# Redesigning a minibinder against a Spirosoma head-tail adaptor protein

Target, a head-tail adaptor protein from Spirosoma (possibly a single domain of it): MIKQYPYQLWVLAVAESDVDNQGNFLESESQFVLTASCRDEANTGGQTVQLADSSTIKYDTLIQLPKSCPVIEAGASIKVLDGSTLRVEGIVKRFSRDQLHCRLWV

Starting minibinder, 77 residues: QLEFKSYKELLRFLYGNPELAFLVWRDIMKANGFSDEEVEGARDQFFQSPRVTFNPSARPFRYTKDELAAMVNARLQ

Computed backbone of the complex, before any changes:
């Protein structure tokens, strides 16, 4: 069976500083967290995407995502993995939620 | 069966019980459509920083304190 979303999207997330149940200070942490299945497509044609302010920018990779994907903010750091193999690494330029799927430009 | 008065109290319990936290996280990921293989492939990353996974500012999926507490209590039985 051919999978529509064979790869894994990981998004860098930050936990705010906190205190444990013994009163010890816990510093802020960041970690990539598994967020969605996906399929990446390289932008070999040099296409652009329109940002929210109506400006346009070139993007390196378009990432196809299922419609259930949580919102991923512009400026977020992401990785696309195939198991342990890194396929894509970058910063989100735009996220779009459509009726049947989501898209992410990095 | 444990009762948690706040989400922060629930997180502190999970942070002190990392193997339980992983099982609860796995339940959440499967409920959100991830395969067993995808979830197990993420095990090492989970244990590097479990605090990040459940923190409301960091977690990818929405659920209430009561929903998370119910998942925790189901695993304690």
């Amino acid at each position: 069976m051919i999978k529509q979303y064979p790869y894994q999207l990981w998004v860098l997330a930050v936990a705010e500083s906190d205190v444990d149940n013994q009163g010890n200070f816990l510093e802020s942490e960041s970690q990539f967290v598994l967020t969605a299945s996906c399929r990446d497509e390289a932008n070999t044609g040099g296409q652009t995407v329109q940002l929210a302010d109506s400006s346009t920018i070139k993007y390196d990779t378009l990432i196809q995502l299922p419609k259930s994907c949580p919102v991923i903010e512009a400026g977020a750091s992401i990785k696309v993995l195939d198991g342990s193999t890194l396929r894509v690494e970058g910063i989100v330029k735009r996220f779009s939620r459509d009726q049947l799927h989501c898209r992410l430009w990095v | 069966q444990l009762e948690f008065k706040s989400y922060k109290e629930l997180l502190r319990f999970l942070y002190g019980n990392p193997e339980l936290a992983f099982l609860v996280w796995r339940d959440i990921m499967k409920a959100n459509g991830f395969s067993d293989e995808e979830v197990e492939g993420a095990r090492d990353q989970f244990f590097q920083s479990p605090r990040v996974t459940f923190n409301p500012s960091a977690r990818p999926f929405r659920y209430t304190k009561d929903e998370l507490a119910a998942m925790v209590n189901a695993r304690l039985q």

The site lay mostly on the target's β-strands. It combined a nonpolar surface (W10, A13, A15, V33, L34, A36 and the loop residue P70) with polar side chains such as Q8, D18, E29 and Q31. The binder met it through four helices and their connecting loops.

All structures and outcomes here came from computation, and none was measured experimentally. Each mutant was built on the best design so far, called the parent, and compared with it. Swaps always refer to binder residues.

## 1. E38M/Q48M

Methionine replaced two polar residues of helix 3. E38 had hydrogen-bonded to and packed against target Q8, and Q48 had hydrogen-bonded to target Q31. The mutant was predicted to be a much weaker binder and was dropped.

It could not be placed reliably on the target. Methionine is a poor substitute for either hydrogen-bonding group, which may have mattered, but the two effects could not be separated.

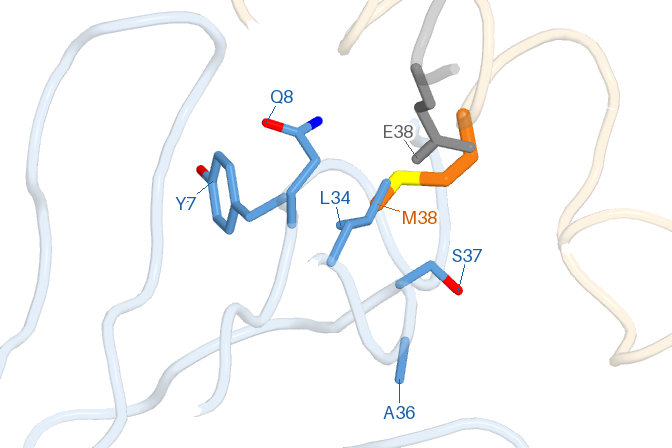
E38M near target Q8, L34 and A36, with the old side chain in gray, the new one in orange and target residues in blue. These views use one predicted model apiece and draw its polar contacts as dashes; the discussion ignores those that don't recur across predictions.

## 2. F61Y

This swap added a hydroxyl to F61 in helix 4, whose ring had packed against target P70. The calculation strongly disfavored it, and the starting design remained the parent.

The bound arrangement became too uncertain to interpret, leaving no contacts to explain so large an effect from so small a change.

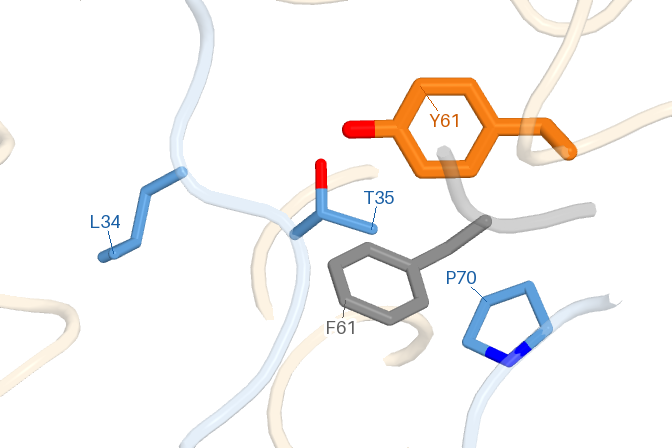
F61Y beside target L34, T35 and P70.

## 3. S49D/F61L

S49, in the loop before helix 4, had hydrogen-bonded to target E29 and rested against Q31. It became aspartate, while F61, the partner of target P70, became leucine. Together the swaps were predicted to diminish binding sharply, and neither was kept.

No dependable complex emerged. An aspartate beside target E29 would plausibly replace a hydrogen bond with charge repulsion, though the loss of the aromatic ring may also have contributed.

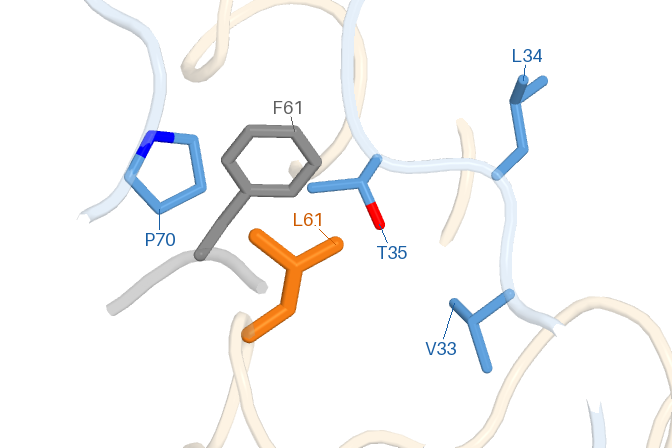
F61L with target V33, L34, T35 and P70.

## 4. Q45N/P56Y

Q45 in helix 3 had packed against target W10 and Q31 and hydrogen-bonded to the F32 backbone. P56 in helix 4 had no lasting contact with the target. The pair of swaps was predicted to improve binding, and this mutant became the parent.

The shorter N45 kept the glutamine's contacts and added hydrogen bonds to target Q31 through both side chain and backbone. Y56 covered target V11, A13 and V33, a nonpolar patch suited to a broad ring. Binder Y15 also reached target L26, and T53 bonded to Q31, while the contacts of binder R12 with N21, Q48 with Q31 and N55 with A15 disappeared. Either swap, or both, could have supplied the gain.

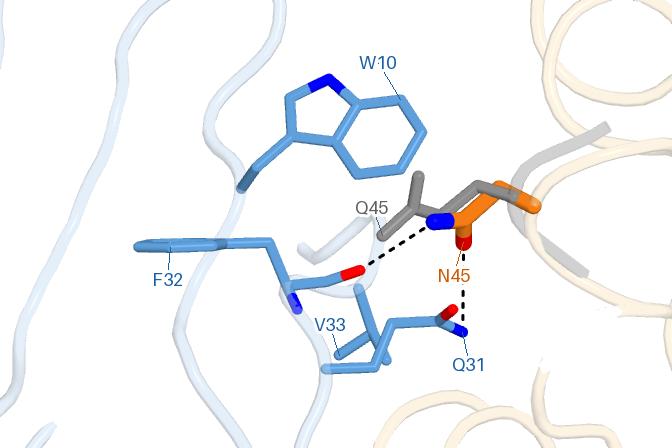
Q45N among target W10, Q31, F32 and V33.

## 5. R51P/V52L

Both swaps fell early in helix 4. R51 had formed a salt bridge with target E29, hydrogen-bonded to the E16 and E27 backbones, and packed against A15 and L26. V52 had sat against target A13 and E29. The result was a far poorer predicted binder and was discarded.

The model gave no trustworthy placement. Proline offers neither arginine's charge nor its hydrogen-bond donors, and leucine may have been too bulky for the valine's space.

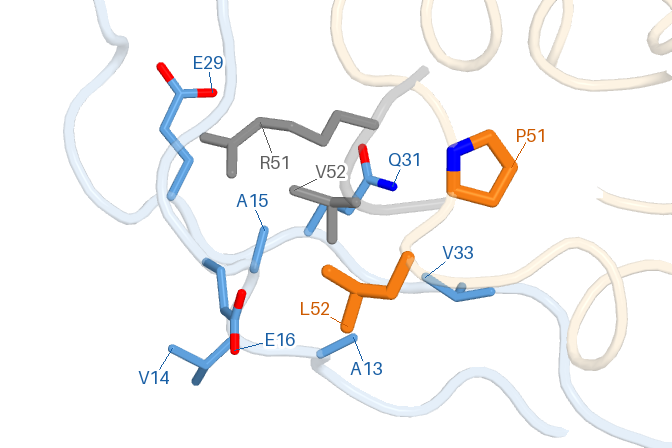
V52L and R51P near target A13, A15, E16, E29 and Q31.

## 6. Y15L/E38T

Y15 in helix 1 had leaned on target L26, and E38 had packed against and hydrogen-bonded to target Q8. This combination was predicted to impair binding, so the parent stayed.

L15 made no persistent contact. T38 touched target Q8 and L34 but lacked the hydrogen bond, and binder W25 picked up L34. Binder R12 lost a salt bridge to target D18, and R51 lost its hold on L26 and the E16 backbone. The shorter side chains probably gave up more than the new packing returned.

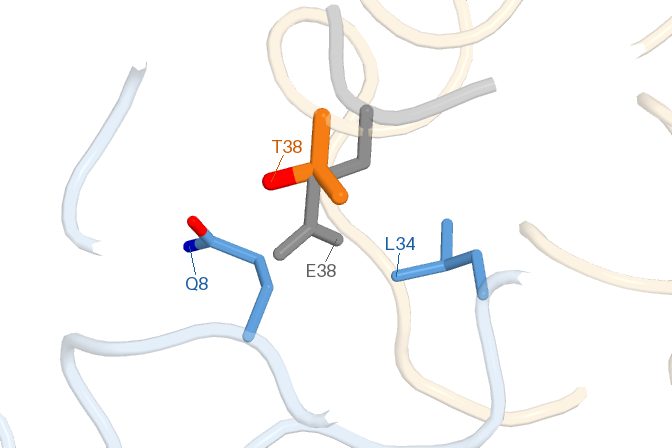
E38T next to target Q8 and L34.

## 7. F34K

Lysine replaced binder F34, a loop residue that had lain across target L34, T35 and A36. The mutant was expected to be a weaker binder and was set aside.

K34 hydrogen-bonded to the target T35 backbone but did not reproduce the packing. Binder M29 also came away from target L34, and E38 from Q8. A flexible, charged side chain was apparently a poor exchange for a ring on this largely nonpolar stretch.

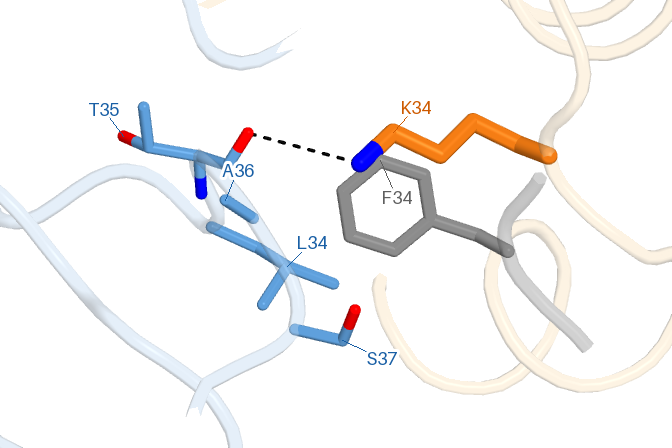
F34K alongside target L34, T35, A36 and S37.

## 8. Q1G/F61Y

The N-terminal Q1 had no stable target contact, and F61, in the current parent, only grazed target S68. The two swaps were predicted to boost binding, and both were carried forward.

Neither new residue engaged the target consistently, although binder V52 gained packing against target A15 and S30. The contacts at the swapped positions did not explain the gain. F61Y alone had been strongly disfavored in mutant 2, so its effect may have depended on the surrounding sequence, or Q1G may have been responsible.

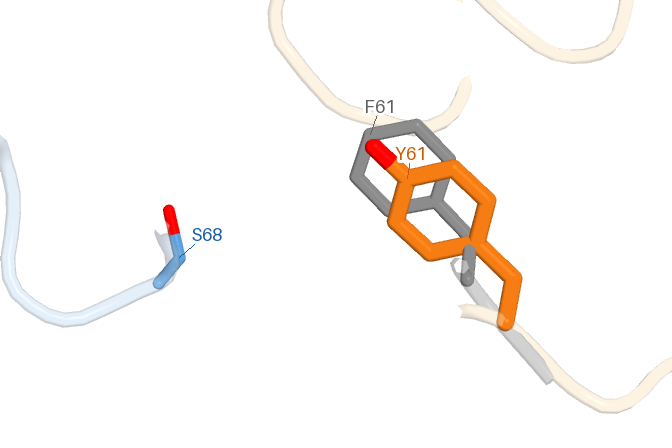
F61Y near target S68.

## 9. P60V

P60 in helix 4 had by now settled against target P70. The calculation favored valine there, and the mutant became the parent.

V60 kept the contact, while neighboring Y61 now packed against P70 too and hydrogen-bonded to the target T35 backbone. Binder E38 and A42 lost their packing on target Q8 and W10, respectively. Replacing a helical proline restores a backbone NH, which may have let the helix seat Y61 better.

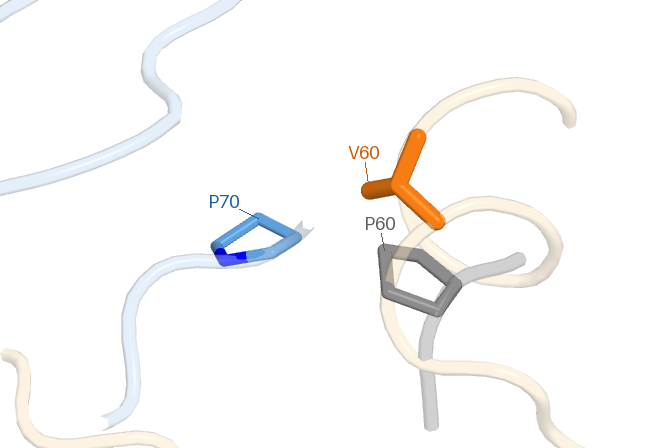
P60V beside target P70.

## 10. R12K

R12 in helix 1 had formed a salt bridge with target D18 and packed along V19 and D20. With lysine in its place, predicted binding was essentially unchanged, and arginine was retained.

K12 merely brushed target D18, V19 and N21. The arginine's close contacts therefore seemed dispensable, at least while a positive charge remained near this acidic stretch.

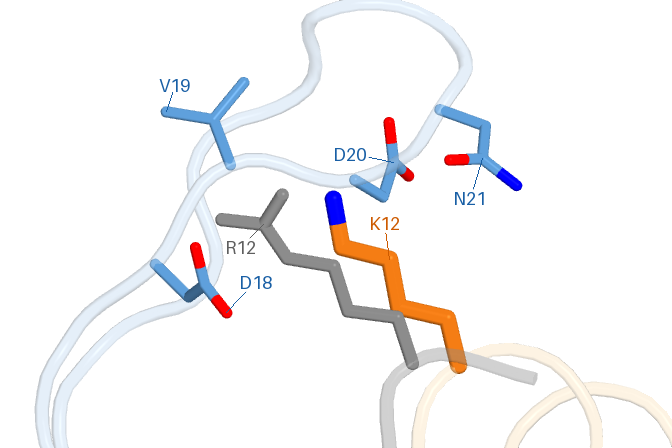
R12K with target D18, V19, D20 and N21.

## 11. Q48N

This swap shortened Q48 in helix 3, which had only fleeting contact with target E29 and Q31. The calculation showed no real preference, and the parent was kept.

N48 hydrogen-bonded to target Q31, but binder N45 stopped packing against that residue. The two changes may have canceled out.

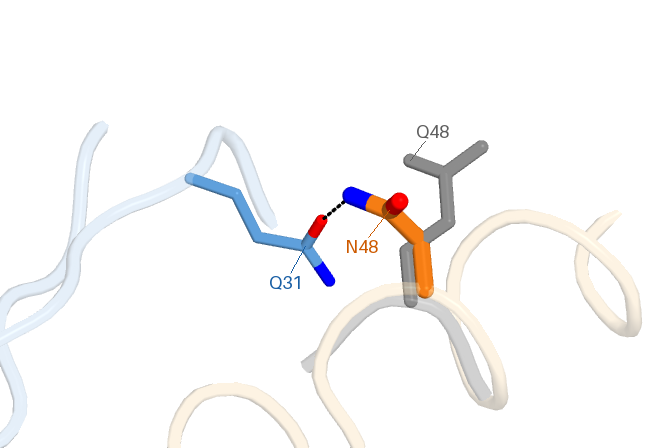
Q48N next to target Q31.

## 12. R51L

Leucine replaced R51, which had paired with target E29, bonded to the E16 and E27 backbones, and packed against A15 and L26. The swap was predicted to diminish binding and was not adopted.

L51 found no lasting partner. Helix 1 also lost the salt bridge from R12 to target D18 and the packing of Y15 on L26. A short hydrocarbon evidently could not stand in for arginine's reach and charge among the carboxylate and backbone carbonyls.

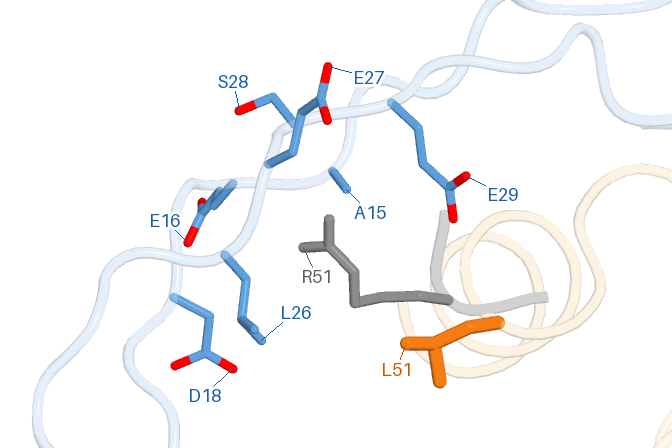
R51L amid target A15, E16, L26, E27 and E29.

## 13. F34Y/V52T

Each swap introduced a hydroxyl. Binder F34 had covered target L34, T35 and A36, and V52 had nestled among target A13, A15, E29, S30 and Q31. The mutant was expected to be a much weaker binder, and the parent stood.

Y34 hydrogen-bonded to the target T35 and A36 backbones but stopped packing on A36. T52 bonded to the E29 backbone and kept packing only with A13 and S30. Binder S49 shifted from the side chain of target E29 to its backbone, and R51 lost A15 and E16. The new hydrogen bonds probably failed to repay the lost packing and the cost of burying polar groups, though neither swap could be singled out.

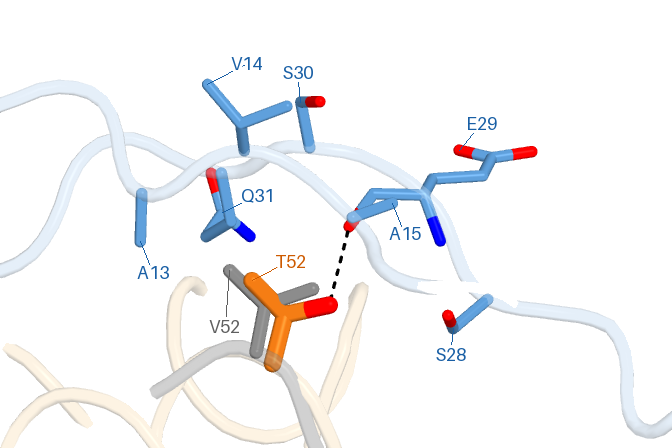
V52T among target A13, A15, E29, S30 and Q31.

## 14. Q48H

Histidine replaced Q48, still only loosely associated with target E29 and Q31. Predicted binding stayed about level, so glutamine remained.

H48 hydrogen-bonded to target Q31, as asparagine had. That bond seemed to be worth little, perhaps because water could serve equally well.

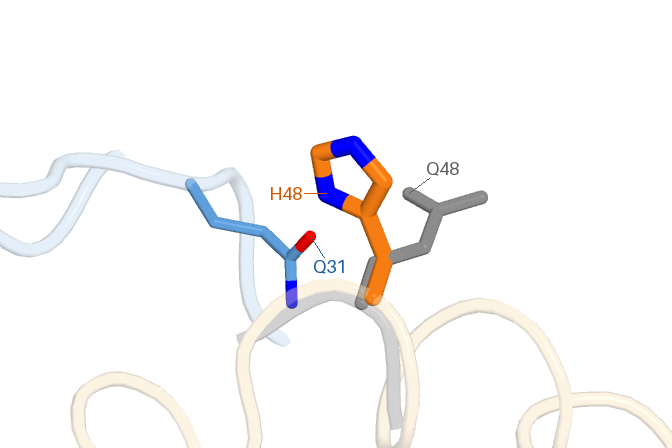
Q48H beside target Q31.

## 15. Q48E/R51P

Glutamate replaced Q48, which had skimmed target E29 and Q31. Proline replaced R51, which had contacted target A15, E16, L26, E27 and E29. The calculation disfavored the pair, and both were dropped.

E48 hardly reached target Q31, and P51 held no contact. As with R51L, binder R12 lost target D18 and Y15 lost L26. That resemblance pointed to the missing arginine, although an added negative charge near E29 could also have played a part.

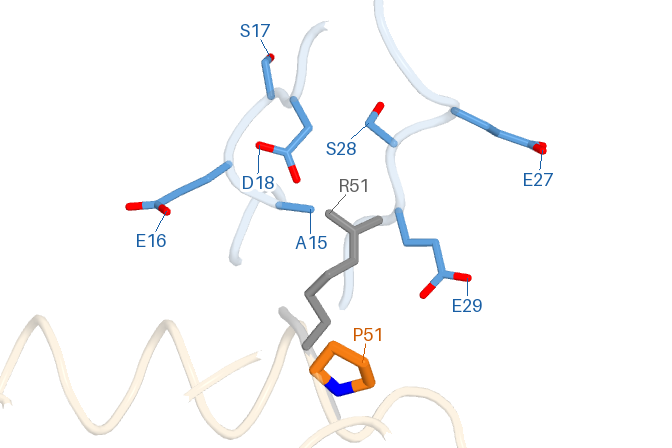
R51P near target A15, E16, E27 and E29.

## 16. Y56I

Isoleucine replaced Y56 in helix 4, whose ring had spanned target V11, A13, V33 and T35. This swap was predicted to impair binding severely and was rejected.

I56 reached only A13, and binder T53 lost its packing on target V33. Renewed packing of binder E38 on target Q8 and A42 on W10 did not compensate. The patch appeared to need the ring's breadth as well as nonpolar character.

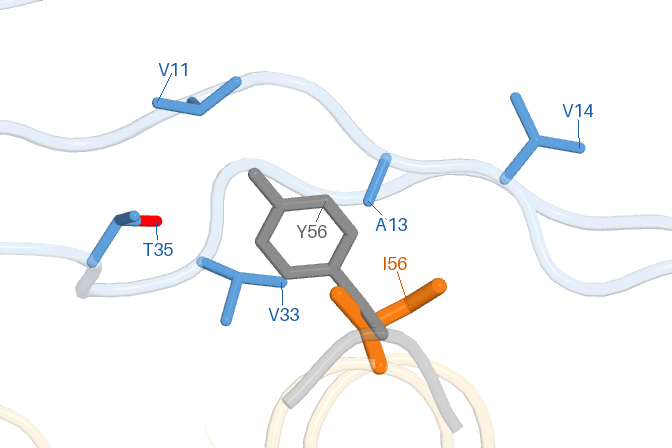
Y56I over target V11, A13, V33 and T35.

## The final design

The best design was mutant 9, Q1G/Q45N/P56Y/P60V/F61Y. It was a far better predicted binder than the starting design, with a confidently modeled interface.

Final sequence: GLEFKSYKELLRFLYGNPELAFLVWRDIMKANGFSDEEVEGARDNFFQSPRVTFNYSARVYRYTKDELAAMVNARLQ

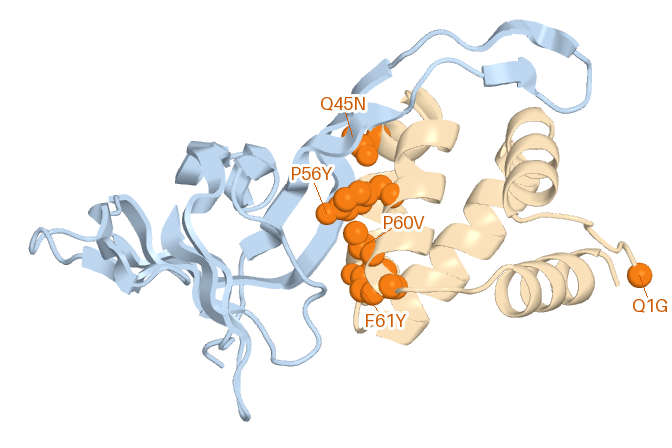
The final complex, with the target in pale blue, the binder in pale orange and side chains that differ from the start as orange spheres.

## What the target wants

The predictions favored broad packing across the target's strands, with tyrosine at binder position 56 over target V11, A13, V33 and T35, and phenylalanine at 34 over L34, T35 and A36. They also favored arginine at 51, facing target E29 and the nearby backbone. Single swaps supported each of these choices, as well as valine over proline at 60, beside target P70.

Evidence was less direct for a compact, nonpolar V52, for N45 bonding to target Q31 and F32, for S49 next to E29, and for Y15 on L26, since these were changed only in combination. The value of Y61 appeared to depend on context. Position 12 accepted arginine or lysine, and position 48 accepted glutamine, asparagine or histidine.

The calculations argued against removing the ring at 56, placing lysine at 34 or giving up R51. More tentatively, they discouraged acidic residues near target E29 and trading close nonpolar packing for extra hydrogen bonds.